# Designing a minibinder for a Zn-ribbon domain-containing OB-fold protein

The target is a Zn-ribbon domain-containing OB-fold protein from Actinomycetota.

Target sequence: MGLTERINKTDKLSYYEGQIPIEYVYTYGLGLEKFFRAIKDQGKFLASTCKECGVTYLPARSFCERCLVKIEGTTAVPGTGTVYSYTTVHLNMDESPKKEPALVALIDMDGTDCRFLHYLTGVKADKVKVGMKVKPALKAKKDRKGHIEDIVGFQPS

Starting binder sequence: GRDADIIIRARARSRITAAIIIIIILLYQEELRRRGLEPRQVTVFMSNEDLKFALSSTFSIRKQ

Predicted complex (target, then binder):
């Protein structure tokens, strides 16, 4: 499974038109339910480690895709990390820049073998660097719903 | 700050497409770094709803 079309990357204006019939399995399993519940109730990031191969998955999973075995239990990780890659996203469909475009990053999450996709907050785009240390910013407990948006973003440590 | 070196207008027709576009851009930046090239400033235009969906998909990439 994969993309049927690739995004062009040139210095010229590029576009991507995808009527991509991409089918992939988004599994909302017991591990993911535990992850969101721990964020909502305790503000903790739950991962899970396969005893066979040692891979630590974040969010937590109940199944190791490498070893094809169940993963029992979860472990808390700090929720901090290091920016692996980032980009800006302008939220209009035209070329006019917004005053505050969204910053999105892949973050190497400490204590895990995974990179996590989310917003960066508390930093301007021209100050973001690959390798920058970040920590999570969560909504106040009373406002959490057990969804990914409970994590407002990741901010410089 | 400097604006993007590369501008991509993405018209995501599905929420999955928006997430994939963002991931591909992010992996491209890492590929440049891996080759010792300067990271590019890439700006992607998309709707608030498409971006929110991409993040809500809980994408996590194993390092291997």

Every structure and binding outcome here is a computational prediction, not a measurement.

## The binder's first strand and tail

Problem: R9K swaps one positive side chain for another in the binder's first strand. The parent, here the starting design, has no reliable pose and so no known contacts. Might this variant be expected to bind more poorly?

Solution: No; predicted binding is similar. The pose remains uncertain, and the parent stays.

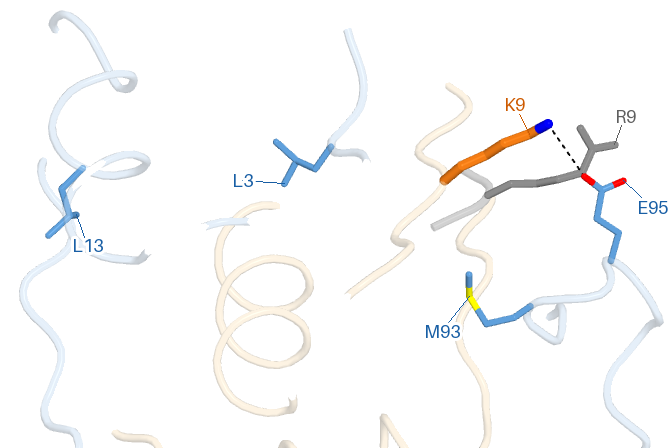
R9K with target L3, L13, M93 and E95, showing the old side chain in gray, the new one in orange and target residues in blue. Throughout, dashed lines are the polar contacts of just the one model drawn; the description keeps to bonds found in a majority of the models.

Problem: R11Y alters the first strand, L27I the first helix and S47V a loop, all without known contacts. Say whether they hurt or help predicted binding.

Solution: They hurt. The variant is greasier but still has no dependable placement, so contacts cannot explain the decline.

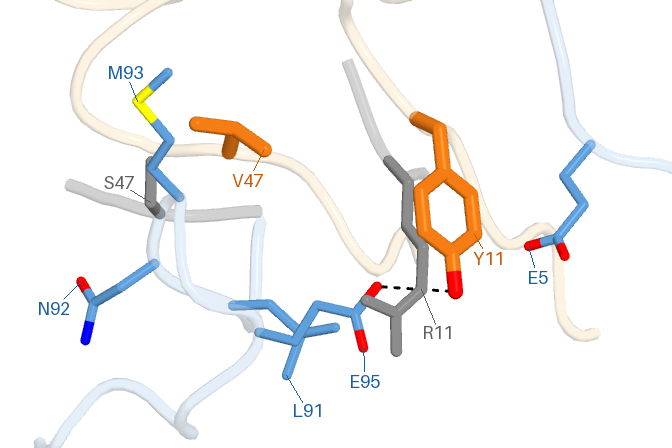
R11Y and S47V with target L91, N92, M93 and E95.

Problem: I6M and I7M lie near the binder's start, L26Y in its first helix and K63E in its tail. None has an established target partner. Verdict?

Solution: Detrimental in the prediction. With the pose unresolved, neither the bulkier ring nor the charge reversal can be singled out.

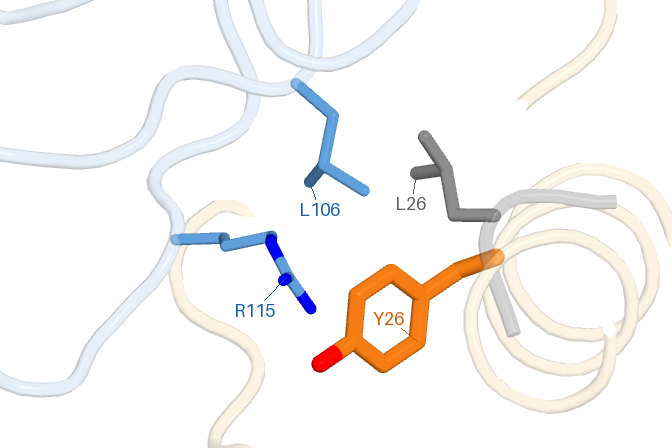
L26Y with target L106 and R115, the two designs superimposed.

Problem: K63Y alone replaces that tail lysine, whose contacts are unknown. True or false: it would boost predicted affinity.

Solution: False; predicted affinity falls. No clear pose emerges, but both variants that remove this lysine fare worse, hinting that its positive charge is useful.

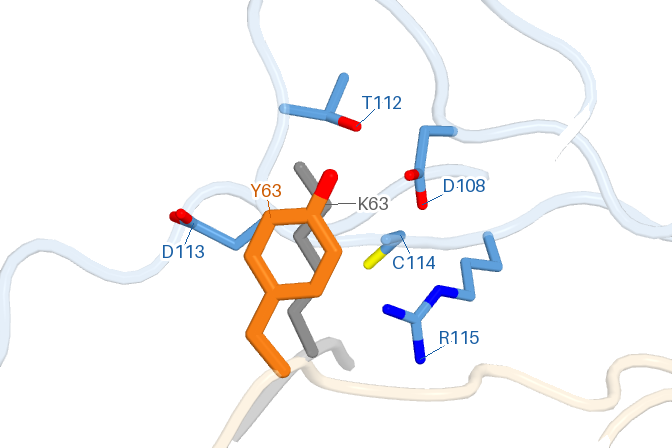
K63Y with target D108, D113, C114 and R115.

## Along the binder's helices

Problem: I16R and I24R put charges on the first helix, while N48E and A54I alter the second. The old residues have no assignable contacts. Should we expect poorer binding?

Solution: No; it should bind better, and this variant becomes the parent. A credible pose appears, with binder R24 against target I20. Binder R16, E48 and I54 graze target Y24, L91 and L117, respectively. Breaking up an oily helix surface may favor one orientation, though no mutation is tested separately.

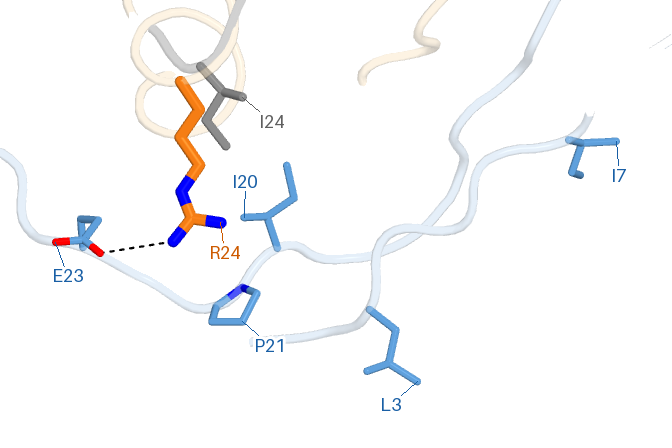
I24R with target I7, I20, P21 and E23.

Problem: I23F, R24Q and L26T change the first helix, and S60Q the third strand. Binder I23 brushes target L117, R24 meets target I20, and S60 hydrogen-bonds to the target's L58 backbone. Binder L26 lies against target S85, Y86, T87 and L106, with a backbone hydrogen bond to S85. Do these mutations hurt or help?

Solution: They are predicted to hurt, and the pose becomes uncertain. Shrinking the well-nestled leucine is a plausible cause, as is lengthening the serine.

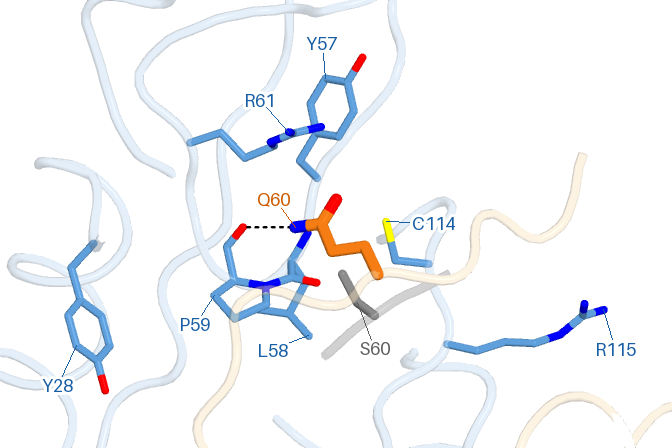
S60Q with target Y57, L58, P59 and R115.

Problem: Consider E30W, R40W, T43Y and S56P. Binder E30 rests on target Y84 and T43 on target H90, while S56 skims target I148 and R40 has no lasting partner. What is the verdict?

Solution: Strongly detrimental to predicted binding, with no trustworthy pose. Proline may disrupt the second helix, and the large rings may crowd the interface.

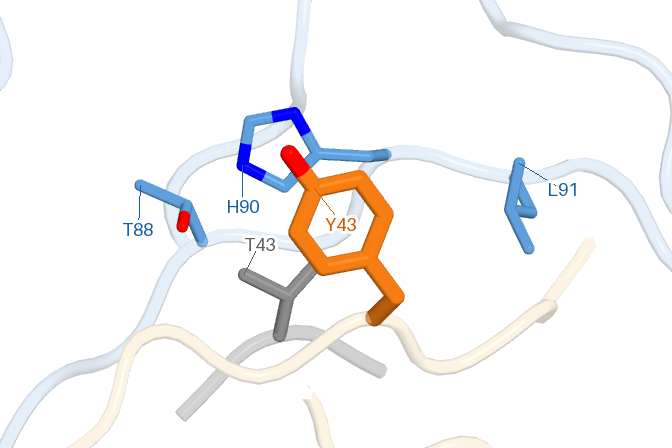
T43Y with target T88, H90 and L91.

Problem: S57N changes a second-helix serine that just reaches target Y26. True or false: modelled affinity would rise.

Solution: False; it stays about level, and the parent is kept. The asparagine grazes target Y26 and Y28, and binder R9 picks up target L13. Either small polar residue seems adequate at this peripheral spot.

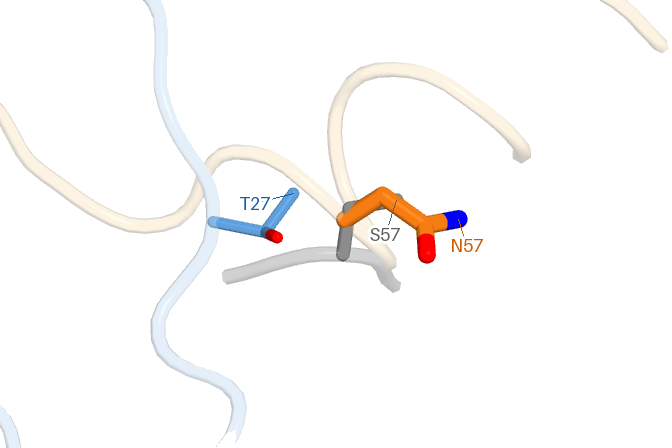
S57N with target T27.

Problem: I21F changes a first-helix residue with no consistent contact. K52E and S56I change second-helix residues that lightly touch target Y119 and I148, respectively. Might binding be expected to weaken?

Solution: Yes, poorer binding is expected, and the pose is no longer reliable. Both variants replacing binder S56 lose the pose, so a small polar residue may suit it, but each carries other mutations.

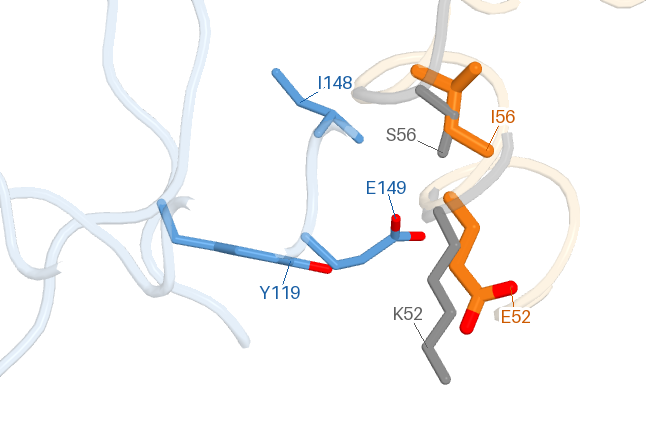
S56I and K52E with target Y119, I148 and E149.

Problem: I6Y and I8L replace residues with no stable contacts, R9Y one that brushes target Y16, and F45L a second-strand ring resting on target H90. Do they hurt or help predicted binding?

Solution: Neither, so the parent stays. Binder L45 meets target M93 instead, and the other new residues find no regular partner. Binder T58 gains target F36 and I148 while binder L51 loses target V104, so gains and losses may cancel.

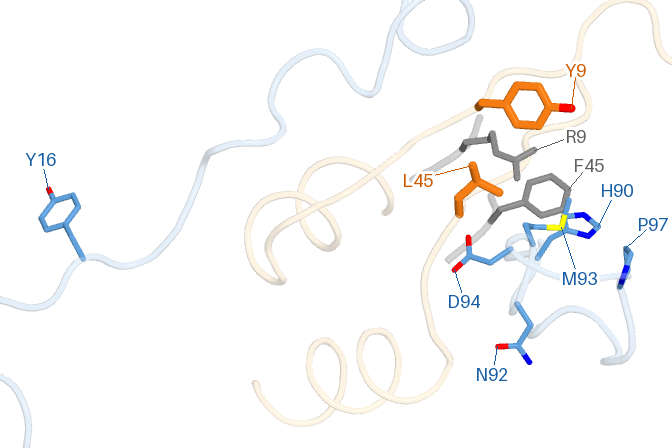
F45L and R9Y with target Y16, H90, N92 and M93.

Problem: R33Y replaces a first-helix arginine lying against target V130. Your verdict?

Solution: Neutral in the prediction, and not carried forward. The tyrosine keeps that contact, the pose shifts, and binder I25 gains target T87. A ring can apparently cover the valine as well as arginine's hydrocarbon stem does.

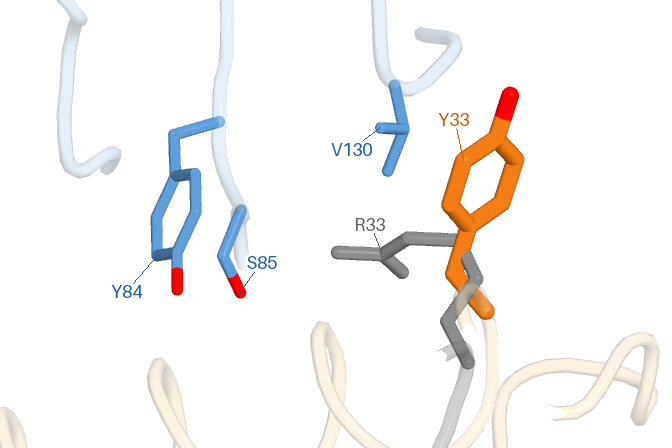
R33Y with target Y84, S85 and V130.

## The third strand and nearby loops

Problem: T58V replaces a hydroxyl with a methyl in the loop before the third strand, where the threonine contacts target L32 and P59. True or false: predicted affinity would increase.

Solution: True, and this variant becomes the parent. The valine only grazes target L117, while binder S60 gains packing against target F116. The hydroxyl may have been costly among nonpolar neighbors, and removing it may help the adjoining strand settle.

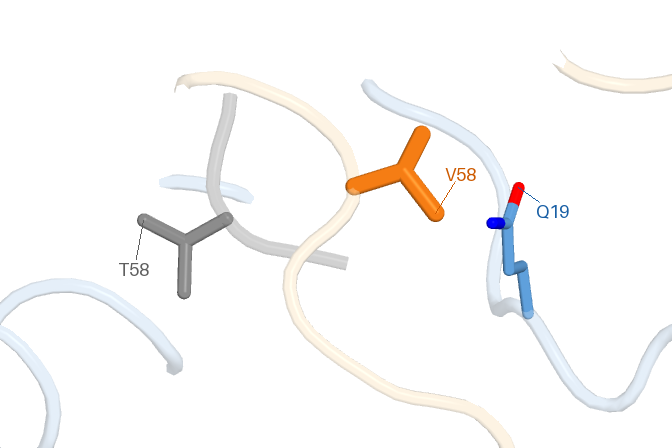
T58V with target Q19, the two designs superimposed.

Problem: Take A10M, Q29W, R62Q and Q64D. Binder A10 skims target M93, Q29 skims target S85, Y86 and T87, and Q64 has no fixed partner. Binder R62 lies against target V55, Y57 and R66, forming a salt bridge with target E65 despite the like charge of R66. Is poorer binding expected?

Solution: Yes, and the pose shifts. Binder W29 packs against target S85, Y86 and V130, and V58 against target L117, while M10 and D64 hold no contact. Binder Q62 makes only glancing contacts and lacks the salt bridge, which may outweigh those gains.

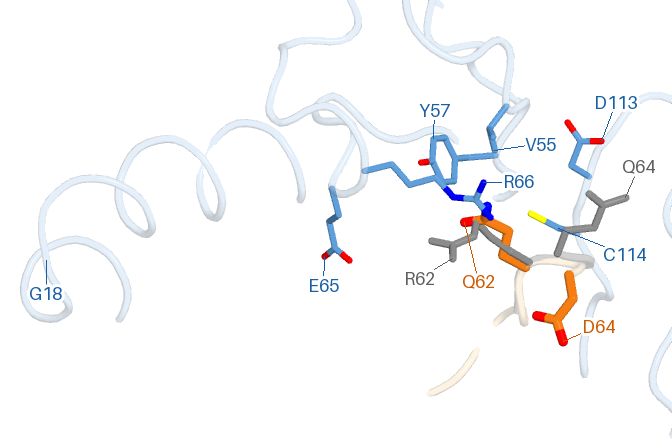
R62Q and Q64D with target V55, Y57, E65 and R66.

Problem: L27S, Y28L and R33A alter the first helix, and I61Q the third strand. Binder L27 and I61 both cover target L106, and I61 pairs backbones with target R115. Binder R33 meets target V130, while Y28 has no persistent contact. Say whether the set hurts or helps.

Solution: It hurts predicted binding. Binder A33 still reaches target V130, and Q61 keeps the pairing and adds a hydrogen bond to target R115. However, neither S27 nor Q61 covers target L106. In the shifted pose, binder V58 gains contacts, but F59 loses target L32 and F36, and V44 loses target V89. Lost hydrophobic packing is the likely cost.

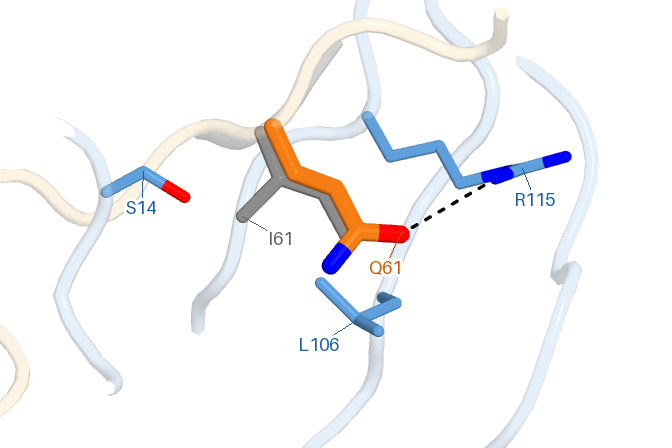
I61Q with target S14, L106 and R115.

## The second helix and its neighbors

Problem: L51K replaces a second-helix leucine seated among target V89, L91, V104 and Y119. Verdict on this mutation?

Solution: Detrimental, by prediction. The lysine keeps target L91 and makes a backbone hydrogen bond to target Y119, but loses both valines. Binder I22 and I23 gain packing, while binder R40 nears the like-charged target R6. This hydrophobic patch probably accommodates a charge poorly.

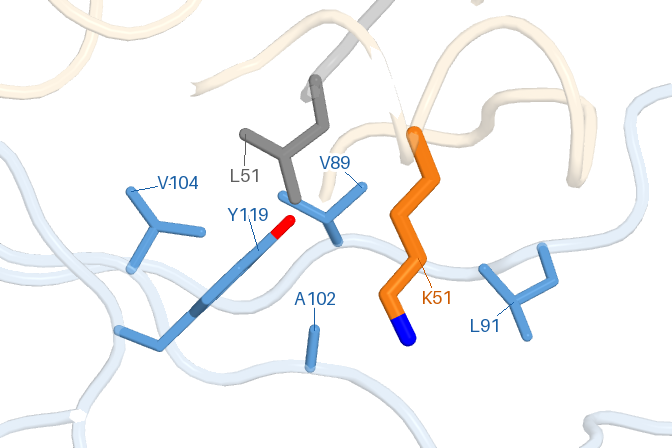
L51K with target V89, L91, V104 and Y119.

Problem: Consider E30L, S47H, V58I and Q64M. Binder E30 sits on target Y84, S47 brushes target L91 and M93, V58 brushes target L117, and Q64 has no settled contact. True or false: computed affinity would improve.

Solution: False; it drops. Binder L30, H47 and I58 pack against target Y84, M93 and L117, respectively, while M64 remains unpartnered. The pose shifts, and binder K63 hydrogen-bonds to the target's T112 backbone. These fuller contacts do not explain the decline.

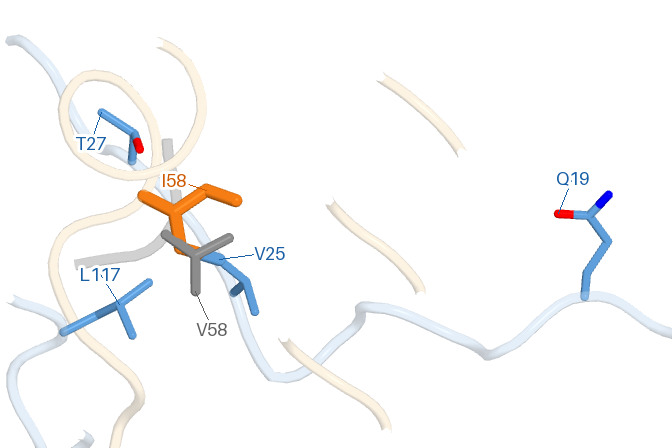
V58I with target Q19, V25, T27 and L117.

Problem: E31R reverses a first-helix charge with no steady partner. T43S and F45Y change second-strand residues that both lie on target H90, with binder F45 also reaching target N92. Might this variant be expected to bind more poorly?

Solution: No; it should bind far better, and it becomes the parent. Binder Y45 stays on target H90, S43 only grazes it, and R31 has no regular contact. Binder I22 and L26 gain target V104 and I25 gains target T87, although V44 and L51 lose target V89. The first helix may seat better, but the contacts do not reveal which mutation matters.

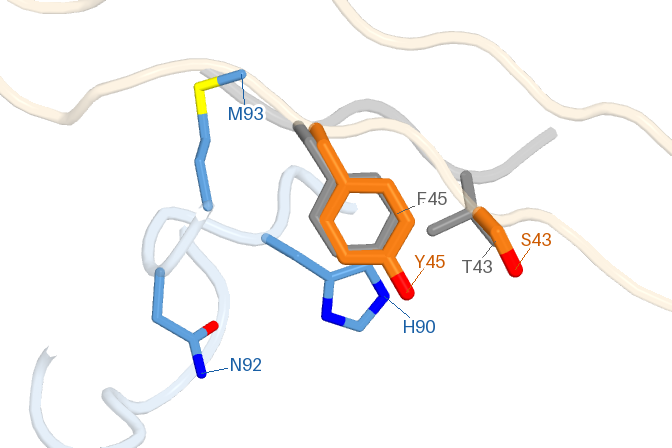
F45Y and T43S with target H90, N92 and M93.

Problem: L55D changes a second-helix leucine lying on target L117, H118 and Y119. S60V changes a serine that meets target F116 and hydrogen-bonds to the target's L58 backbone. K63R changes a lysine that rests against target D108, D113, C114 and R115, pairing backbones with D113. Do they hurt or help?

Solution: They hurt predicted binding greatly, and no reliable pose remains. Aspartate on a nonpolar patch is a likely cause, and valine lacks serine's hydrogen-bonding hydroxyl, but neither effect is isolated.

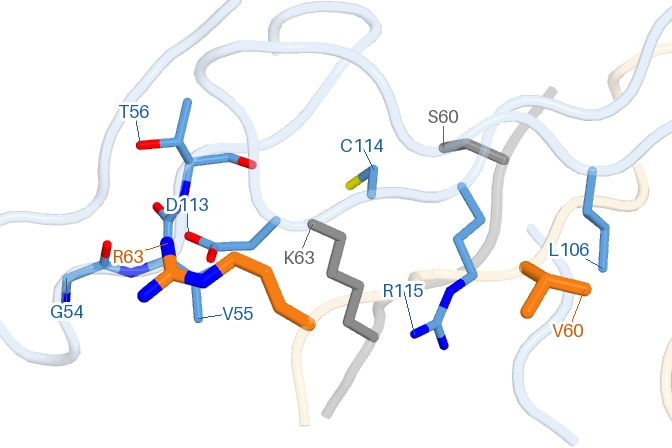
S60V and K63R with target V55, L106, D113 and R115, the two designs superimposed.

## What the target wants from a binder

The best design carries I16R, I24R, E31R, T43S, F45Y, N48E, A54I and T58V. It has a confidently modelled interface and is predicted to bind far better than the start.

Final binder sequence: GRDADIIIRARARSRRTAAIIIIRILLYQERLRRRGLEPRQVSVYMSEEDLKFILSSVFSIRKQ

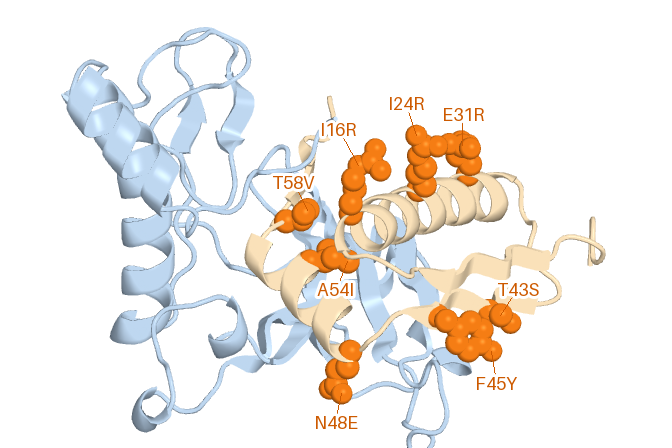
The final complex, with the target pale blue, the binder pale orange and side chains that differ from the start as orange spheres.

The predictions favor a hydrophobic center. Binder L26 covers target S85 to T87 and V104 to L106, while L51 and L55 flank target Y119. Binder V58 meets target L117, F59 sits among target L32, F36, P59 and I148, and I61 covers target L106. Single mutations support valine over threonine at binder position 58 and leucine over lysine at 51; the other assignments rest on modelled contacts and grouped mutations.

Backbone pairing holds this center in place, joining binder V44 and M46 to target H90, and binder F59, I61 and K63 to target L117, R115 and D113. Around it, the predictions favor polar partners: binder Q29 for target T87, E30 for target Y84, E48 for target K99, R62 for target E65, and a small S60 for the target's L58 backbone. Lysine at binder position 63 suits its acidic target neighbors.

The predictions argue against polar or charged replacements in the hydrophobic center, proline in the second helix and giving up the R62 salt bridge. They also give little reason to add bulk at the rim merely to make more contact.